Biochemist: The target is a glutaredoxin domain-containing protein from flowering plants (Mesangiospermae): MDKVIMKLASERAVVVFVRSNCGMCHAVTSLLQGELGVNAAVHELDKDPRGRDMERELSRRLGGAAVPAVFVGGSLVGGTNRVMSLHLAGDLVPMLKNAGALWL

The starting design is a 79-residue minibinder: NKVKAIKVKTRSFVDSNGRRKKIQLFYYIWEDGTYTPFPFAFVYDEKKGEIEFIELPIITVPSEGEIDDYYESIIEALK

How does it sit?

Structural biologist: It lays its strands across a helical face of the target. Binder Phe26, Phe38, Phe40 and Phe42 cover a largely nonpolar patch around target Met24, Ala27 and Met84, while binder Tyr44 reaches target Leu88 and Ala89. All structures here are computer models, and the binding effects are predicted from them, not measured. Each design is compared with its parent, the best one so far.

Biochemist: Binder Ile51 rests against target Asn81, Met84 and Ser85. Quick sanity check on Ile51→Val: gain, loss, or wash?

Structural biologist: A predicted gain, so this becomes the parent. Valine keeps those neighbours and adds a backbone hydrogen bond to target Ser85, though binder Lys22 stops packing against target Leu88. The shorter side chain may let the strand settle closer.

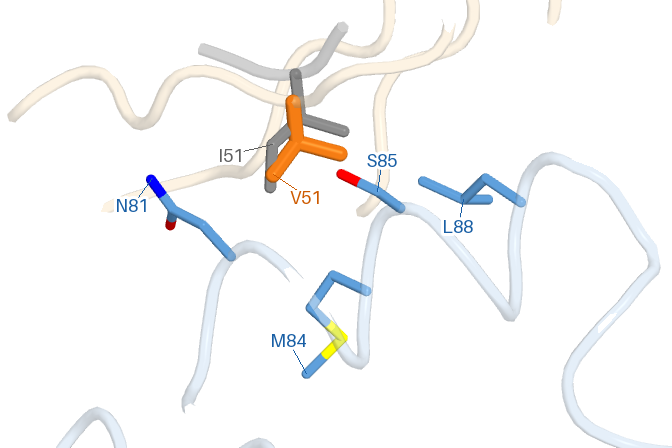
Ile51→Val beside target Asn81, Met84, Ser85 and Leu88, with the old side chain gray, the new one orange and target residues blue. The close-ups each come from a single predicted structure, whose polar contacts are dashed; some don't hold up in repeat predictions, and the text doesn't count them.

Biochemist: Binder Lys22 hydrogen-bonds to the backbone of target Leu88, and binder Phe53 touches target Met24. Does Lys22→Arg/Phe53→Leu leave binding intact?

Structural biologist: Yes, essentially untouched in the prediction, and the parent stays. Both replacements keep those contacts, which probably explains the tie, although binder Gln24 leaves target Leu88.

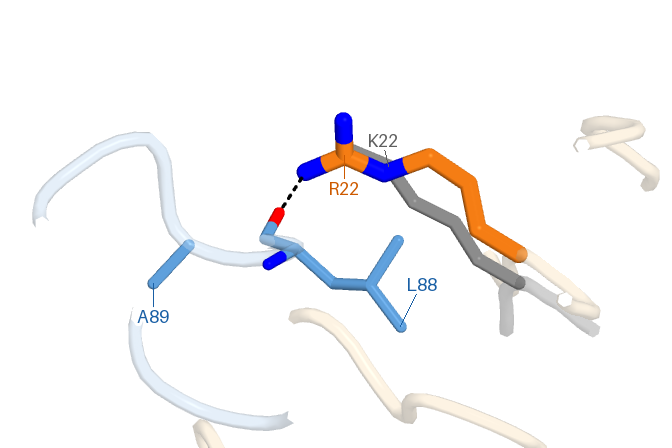
Lys22→Arg beside target Leu88 and Ala89.

Biochemist: Binder Lys7 has no lasting target contact, and binder Glu50 only grazes target Ser85. Does Lys7→Glu/Glu50→Lys weaken binding?

Structural biologist: Yes, it is predicted to. Neither charge reversal alters the contacts, so they don't explain the loss.

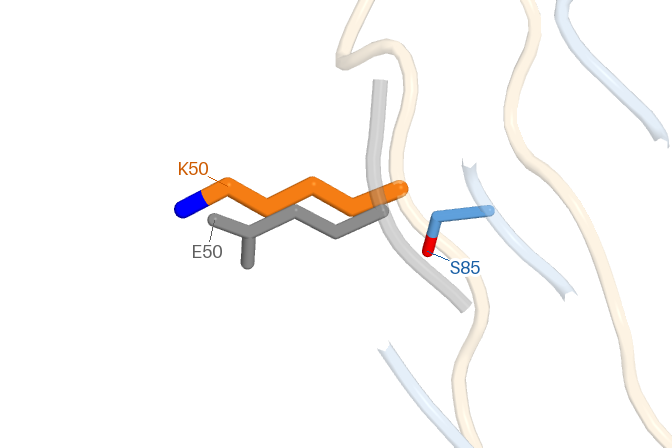
Glu50→Lys beside target Ser85.

Biochemist: Binder Gln24 lies against target Leu88, and binder Val51 against target Asn81, Met84 and Ser85. Is the binder worse than its parent after Gln24→Lys/Val51→Tyr?

Structural biologist: Yes, its predicted binding is far worse. The binder sits differently: Lys24 still meets target Leu88, but Tyr51 merely brushes that residue and loses valine's contacts. The ring may be too bulky for that spot.

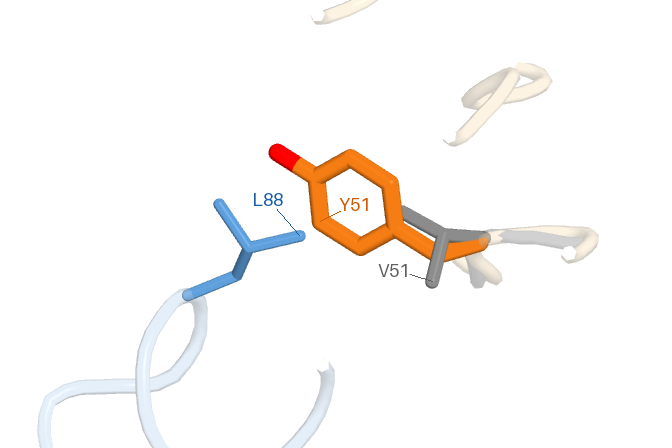
Val51→Tyr near target Leu88, with the old binder laid onto the new pose.

Biochemist: Binder Phe40 covers target Gly23, Met24 and Ala27, while binder Gly49 skims target Ser85. Is Phe40→Gln/Gly49→Glu a gain, a loss, or a wash?

Structural biologist: A large predicted loss, with no reliable placement of the binder. Polar glutamine is probably a poor cover for that nonpolar patch, though the added glutamate may contribute.

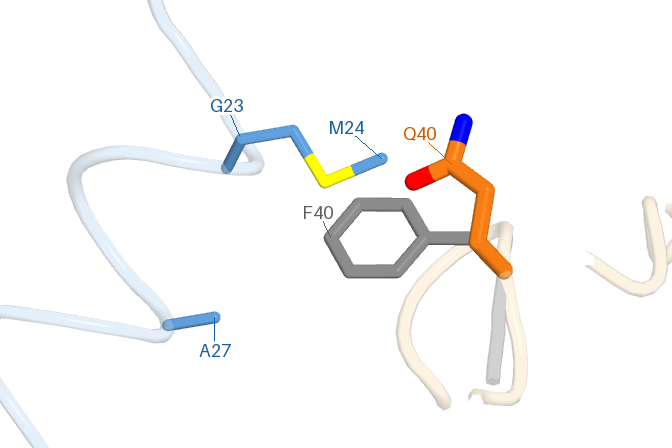
Phe40→Gln, laid onto the parent's pose, beside target Gly23, Met24 and Ala27.

Biochemist: Binder Val8 touches target Glu35, and binder Tyr44 lies on target Ser85, Leu88 and Ala89. Does Val8→Arg/Tyr44→Trp leave binding intact?

Structural biologist: No, it impairs predicted binding. Arginine forms a salt bridge with target Glu35, hydrogen-bonds to target His87 and touches target Leu31. However, binder Phe26 loses that leucine, and tryptophan loses target Ser85. The larger side chains may disturb more packing than the new bonds repay.

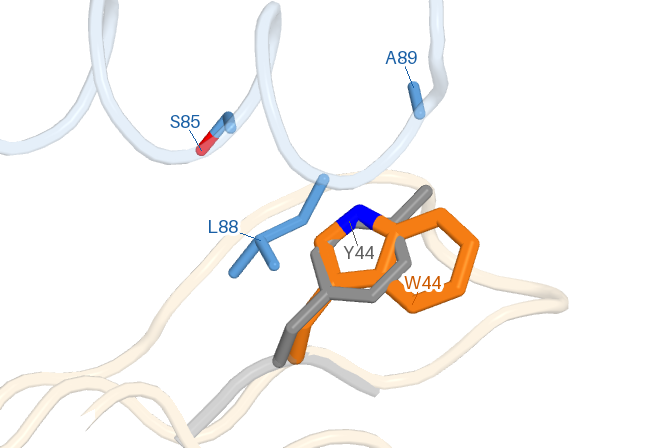
Tyr44→Trp beside target Ser85, Leu88 and Ala89.

Biochemist: Binder Val51 sits on target Asn81, Met84 and Ser85, and binder Phe53 on target Met24. Does Val51→Glu/Phe53→Lys weaken binding?

Structural biologist: Yes, severely in the prediction, and no dependable bound arrangement emerges. Burying charges against the target's methionines would probably be costly, since charged groups must shed water.

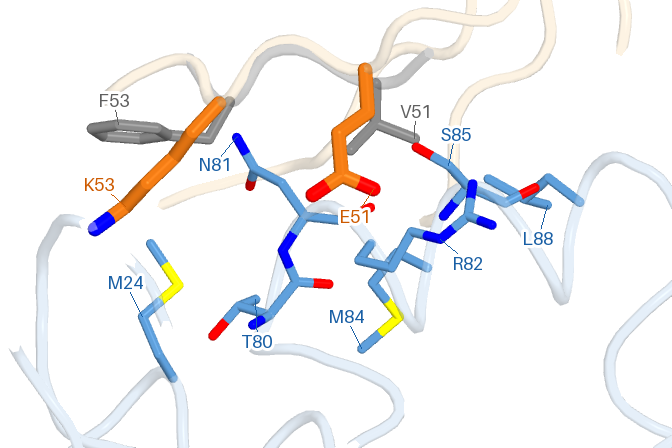
Val51→Glu/Phe53→Lys, laid onto the parent's pose, near target Met24, Asn81, Met84 and Ser85.

Biochemist: Again, binder Tyr44 meets target Ser85, Leu88 and Ala89, and binder Phe53 meets target Met24. Is the binder worse than its parent after Tyr44→Phe/Phe53→Thr?

Structural biologist: No, it is predicted to bind better and becomes the parent. Phe44 keeps tyrosine's contacts without the hydroxyl. Thr53 trades target Met24 for a hydrogen bond to target Asn81, which binder Val51 no longer touches. A small polar group may suit that edge, but neither substitution can take sole credit.

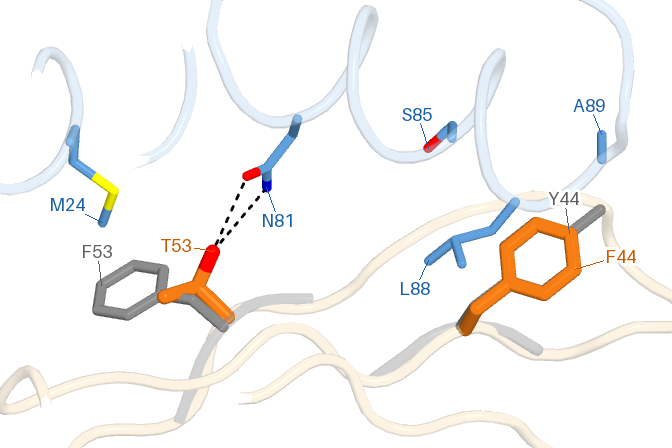
Tyr44→Phe/Phe53→Thr with target Met24, Asn81, Ser85, Leu88 and Ala89.

Biochemist: Binder Phe26 now spans target Ala27 and Met84, and binder Phe44 covers target Ser85, Leu88 and Ala89. Quick check on Phe26→Ile/Phe44→Leu: gain, loss, or wash?

Structural biologist: A large computed loss. Isoleucine loses target Met84, and leucine loses target Ser85. Binder Phe38 shifts from target His26 to Met24, and binder Phe40 leaves target Gly23 and Ala27, although binder Val51 regains target Asn81. The smaller side chains seem to unsettle the whole aromatic cluster.

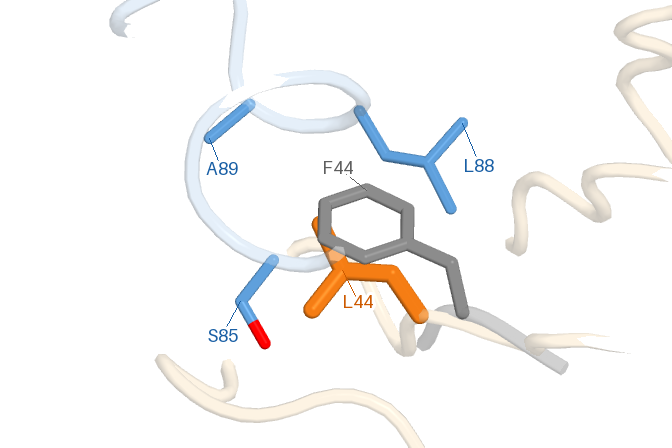
Phe44→Leu beside target Ser85, Leu88 and Ala89.

Biochemist: Binder Tyr28 hydrogen-bonds to target His26, while binder Glu50 hardly reaches target Ser85. Does Tyr28→Phe/Glu50→Phe leave binding intact?

Structural biologist: No, predicted binding suffers badly, and the binder's position becomes uncertain. Phenylalanine lacks the hydroxyl that makes the bond, a plausible cause, but a greasy ring at binder position 50 could also hurt.

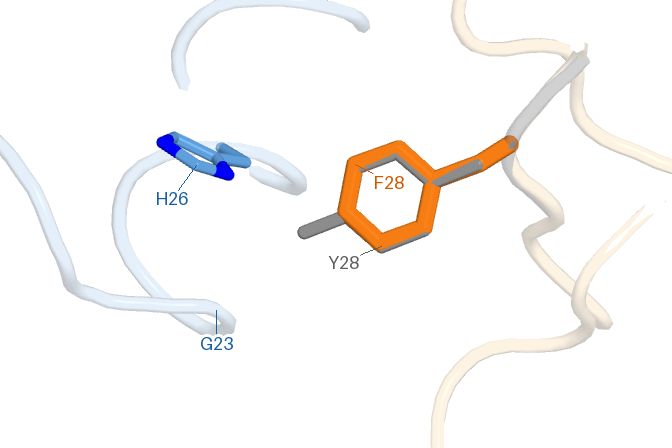
Tyr28→Phe, laid onto the parent's pose, beside target Gly23 and His26.

Biochemist: Binder Phe38 leans on target His26 and Ala27, and binder Phe40 on target Gly23, Met24 and Ala27. Does Phe38→Tyr/Phe40→His weaken binding?

Structural biologist: Yes, greatly, as modelled. Tyrosine touches target Gly23 and hydrogen-bonds to the target backbone at Gly23 and Met24, while histidine retains only Met24. Both leave target Ala27, suggesting that the polar bonds don't make up for lost nonpolar cover.

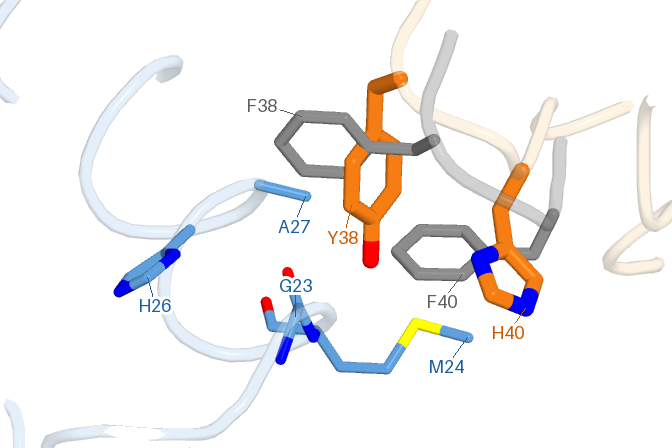
Phe38→Tyr/Phe40→His beside target Gly23, Met24, His26 and Ala27.

Biochemist: Binder Phe42 nestles among target Met24, Ala27, Thr80 and Met84, with binder Phe44 on target Ser85, Leu88 and Ala89. Phe42→Asp/Phe44→Tyr: gain, loss, or wash?

Structural biologist: A heavy predicted loss, without a trustworthy pose. Earlier parents accommodate Tyr44, so suspicion falls on aspartate, a short, charged residue in largely hydrophobic surroundings.

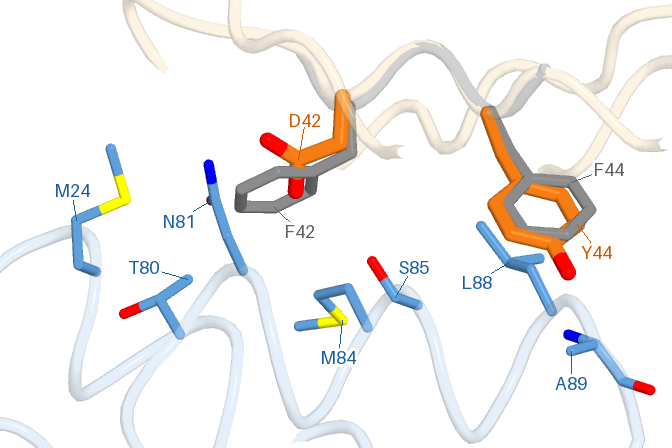
Phe42→Asp/Phe44→Tyr, laid onto the parent's pose, near target Met24, Thr80, Met84 and Leu88.

Biochemist: Take binder Phe44 alone, on target Ser85, Leu88 and Ala89. Does Phe44→Met leave binding intact?

Structural biologist: Yes, predicted binding is about the same, so the parent keeps Phe44. Methionine touches only target Leu88, which binder Lys22 also packs against again. A flexible hydrophobic chain can apparently stand in for the ring.

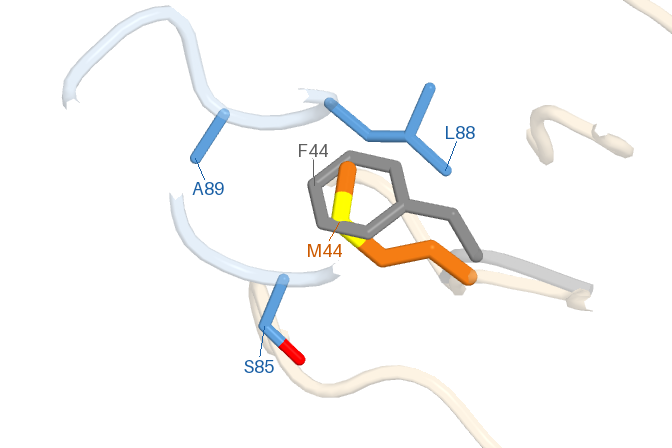
Phe44→Met beside target Ser85, Leu88 and Ala89.

Biochemist: Binder Val8 contacts target Glu35, and binder Gln24 contacts target Leu88. Does Val8→His/Gln24→Trp weaken binding?

Structural biologist: Yes, it is expected to. Histidine hydrogen-bonds to target Glu35, and tryptophan spreads over target Leu31, Met84, His87 and Leu88. Binder Val51 and Thr53 also gain packing, while binder Ile6 loses target His26. With so much added, the contacts don't readily explain the drop.

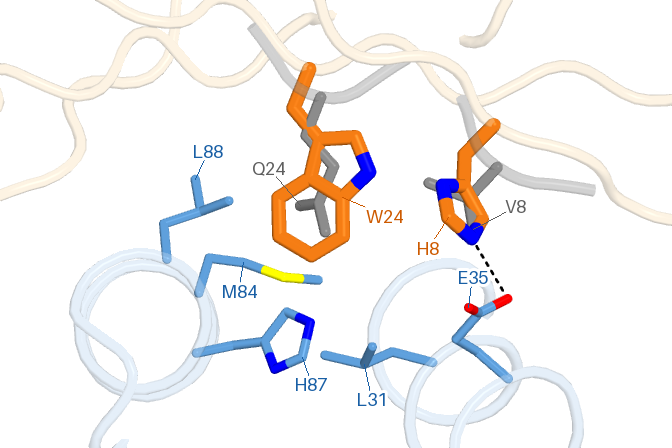
Val8→His/Gln24→Trp with target Leu31, Glu35, Met84, His87 and Leu88.

Biochemist: Binder Phe40 lies over target Gly23, Met24 and Ala27, and binder Gly49 just brushes target Ser85. Is the binder worse than its parent after Phe40→Leu/Gly49→Thr?

Structural biologist: Yes, far worse by prediction, with no convincing placement. Leucine is hydrophobic, so this patch may need a broad, flat ring specifically. Alternatively, the binder may depend on glycine's backbone freedom at position 49.

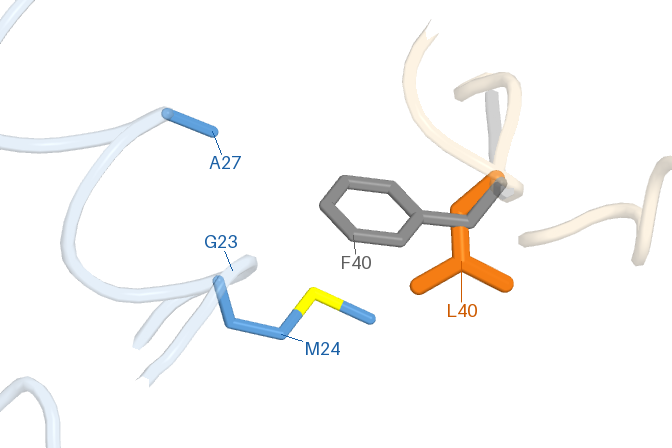
Phe40→Leu, laid onto the parent's pose, beside target Gly23, Met24 and Ala27.

Biochemist: Binder Val8 rests on target Glu35, and binder Phe38 on target His26 and Ala27. Val8→Ser/Phe38→Met: gain, loss, or wash?

Structural biologist: A predicted gain, and both are carried forward. Methionine keeps the ring's contacts, while serine and binder Gln24 hydrogen-bond to target Glu35. Binder Ile6 adds a backbone hydrogen bond to target Ser30, and binder Lys22 regains packing against target Leu88. Small serine may let the strand approach more closely, though the pair's effects can't be separated.

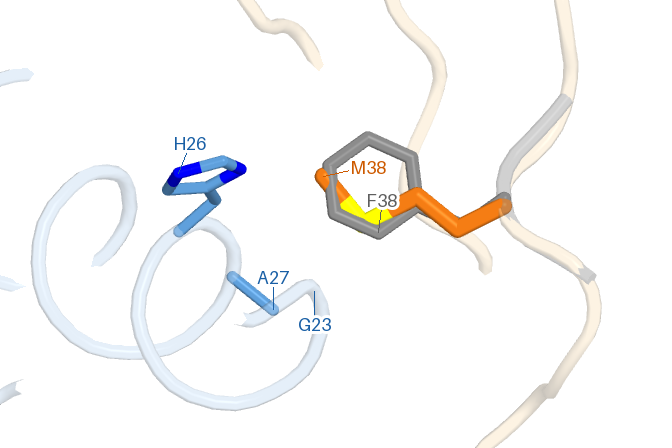
Phe38→Met beside target Gly23, His26 and Ala27.

Biochemist: Which design is best overall?

Structural biologist: The one carrying Val8→Ser/Phe38→Met/Tyr44→Phe/Ile51→Val/Phe53→Thr. Its interface is confidently modelled, and it is predicted to bind far better than the start: NKVKAIKSKTRSFVDSNGRRKKIQLFYYIWEDGTYTPMPFAFVFDEKKGEVETIELPIITVPSEGEIDDYYESIIEALK

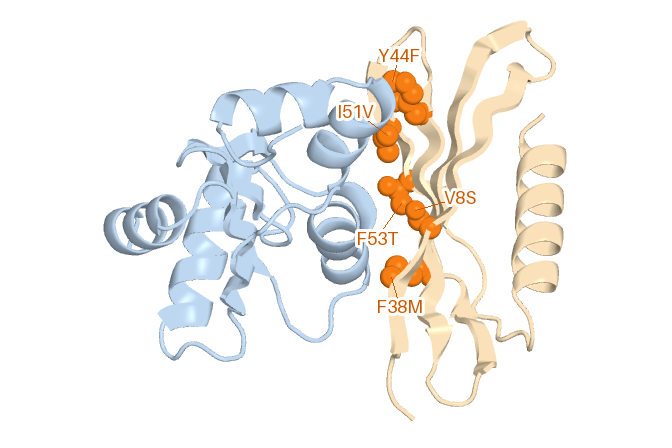
The whole final complex, with the target pale blue, the binder pale orange and side chains that differ from the start as orange spheres.

Biochemist: So what does this target want from a binder?

Structural biologist: The predictions favor an aromatic centre, with binder Phe26, Phe40 and Phe42 over the patch around target Met24, Ala27 and Met84. Beside it they favor nonpolar binder residues: methionine at 38, phenylalanine or methionine at 44, and compact valine at 51. At the rim they favor hydrogen bonds, from binder Ser8 and Gln24 to target Glu35, binder Tyr28 to target His26, binder Thr53 to target Asn81, and binder Lys22 to the backbone of target Leu88.

They disfavor smaller or polar replacements for the binder's central rings, bulk or charge at 51, and large side chains at 8 and 24, even when these add contacts. Most of those preferences come from paired substitutions, so the share of any single position remains an inference.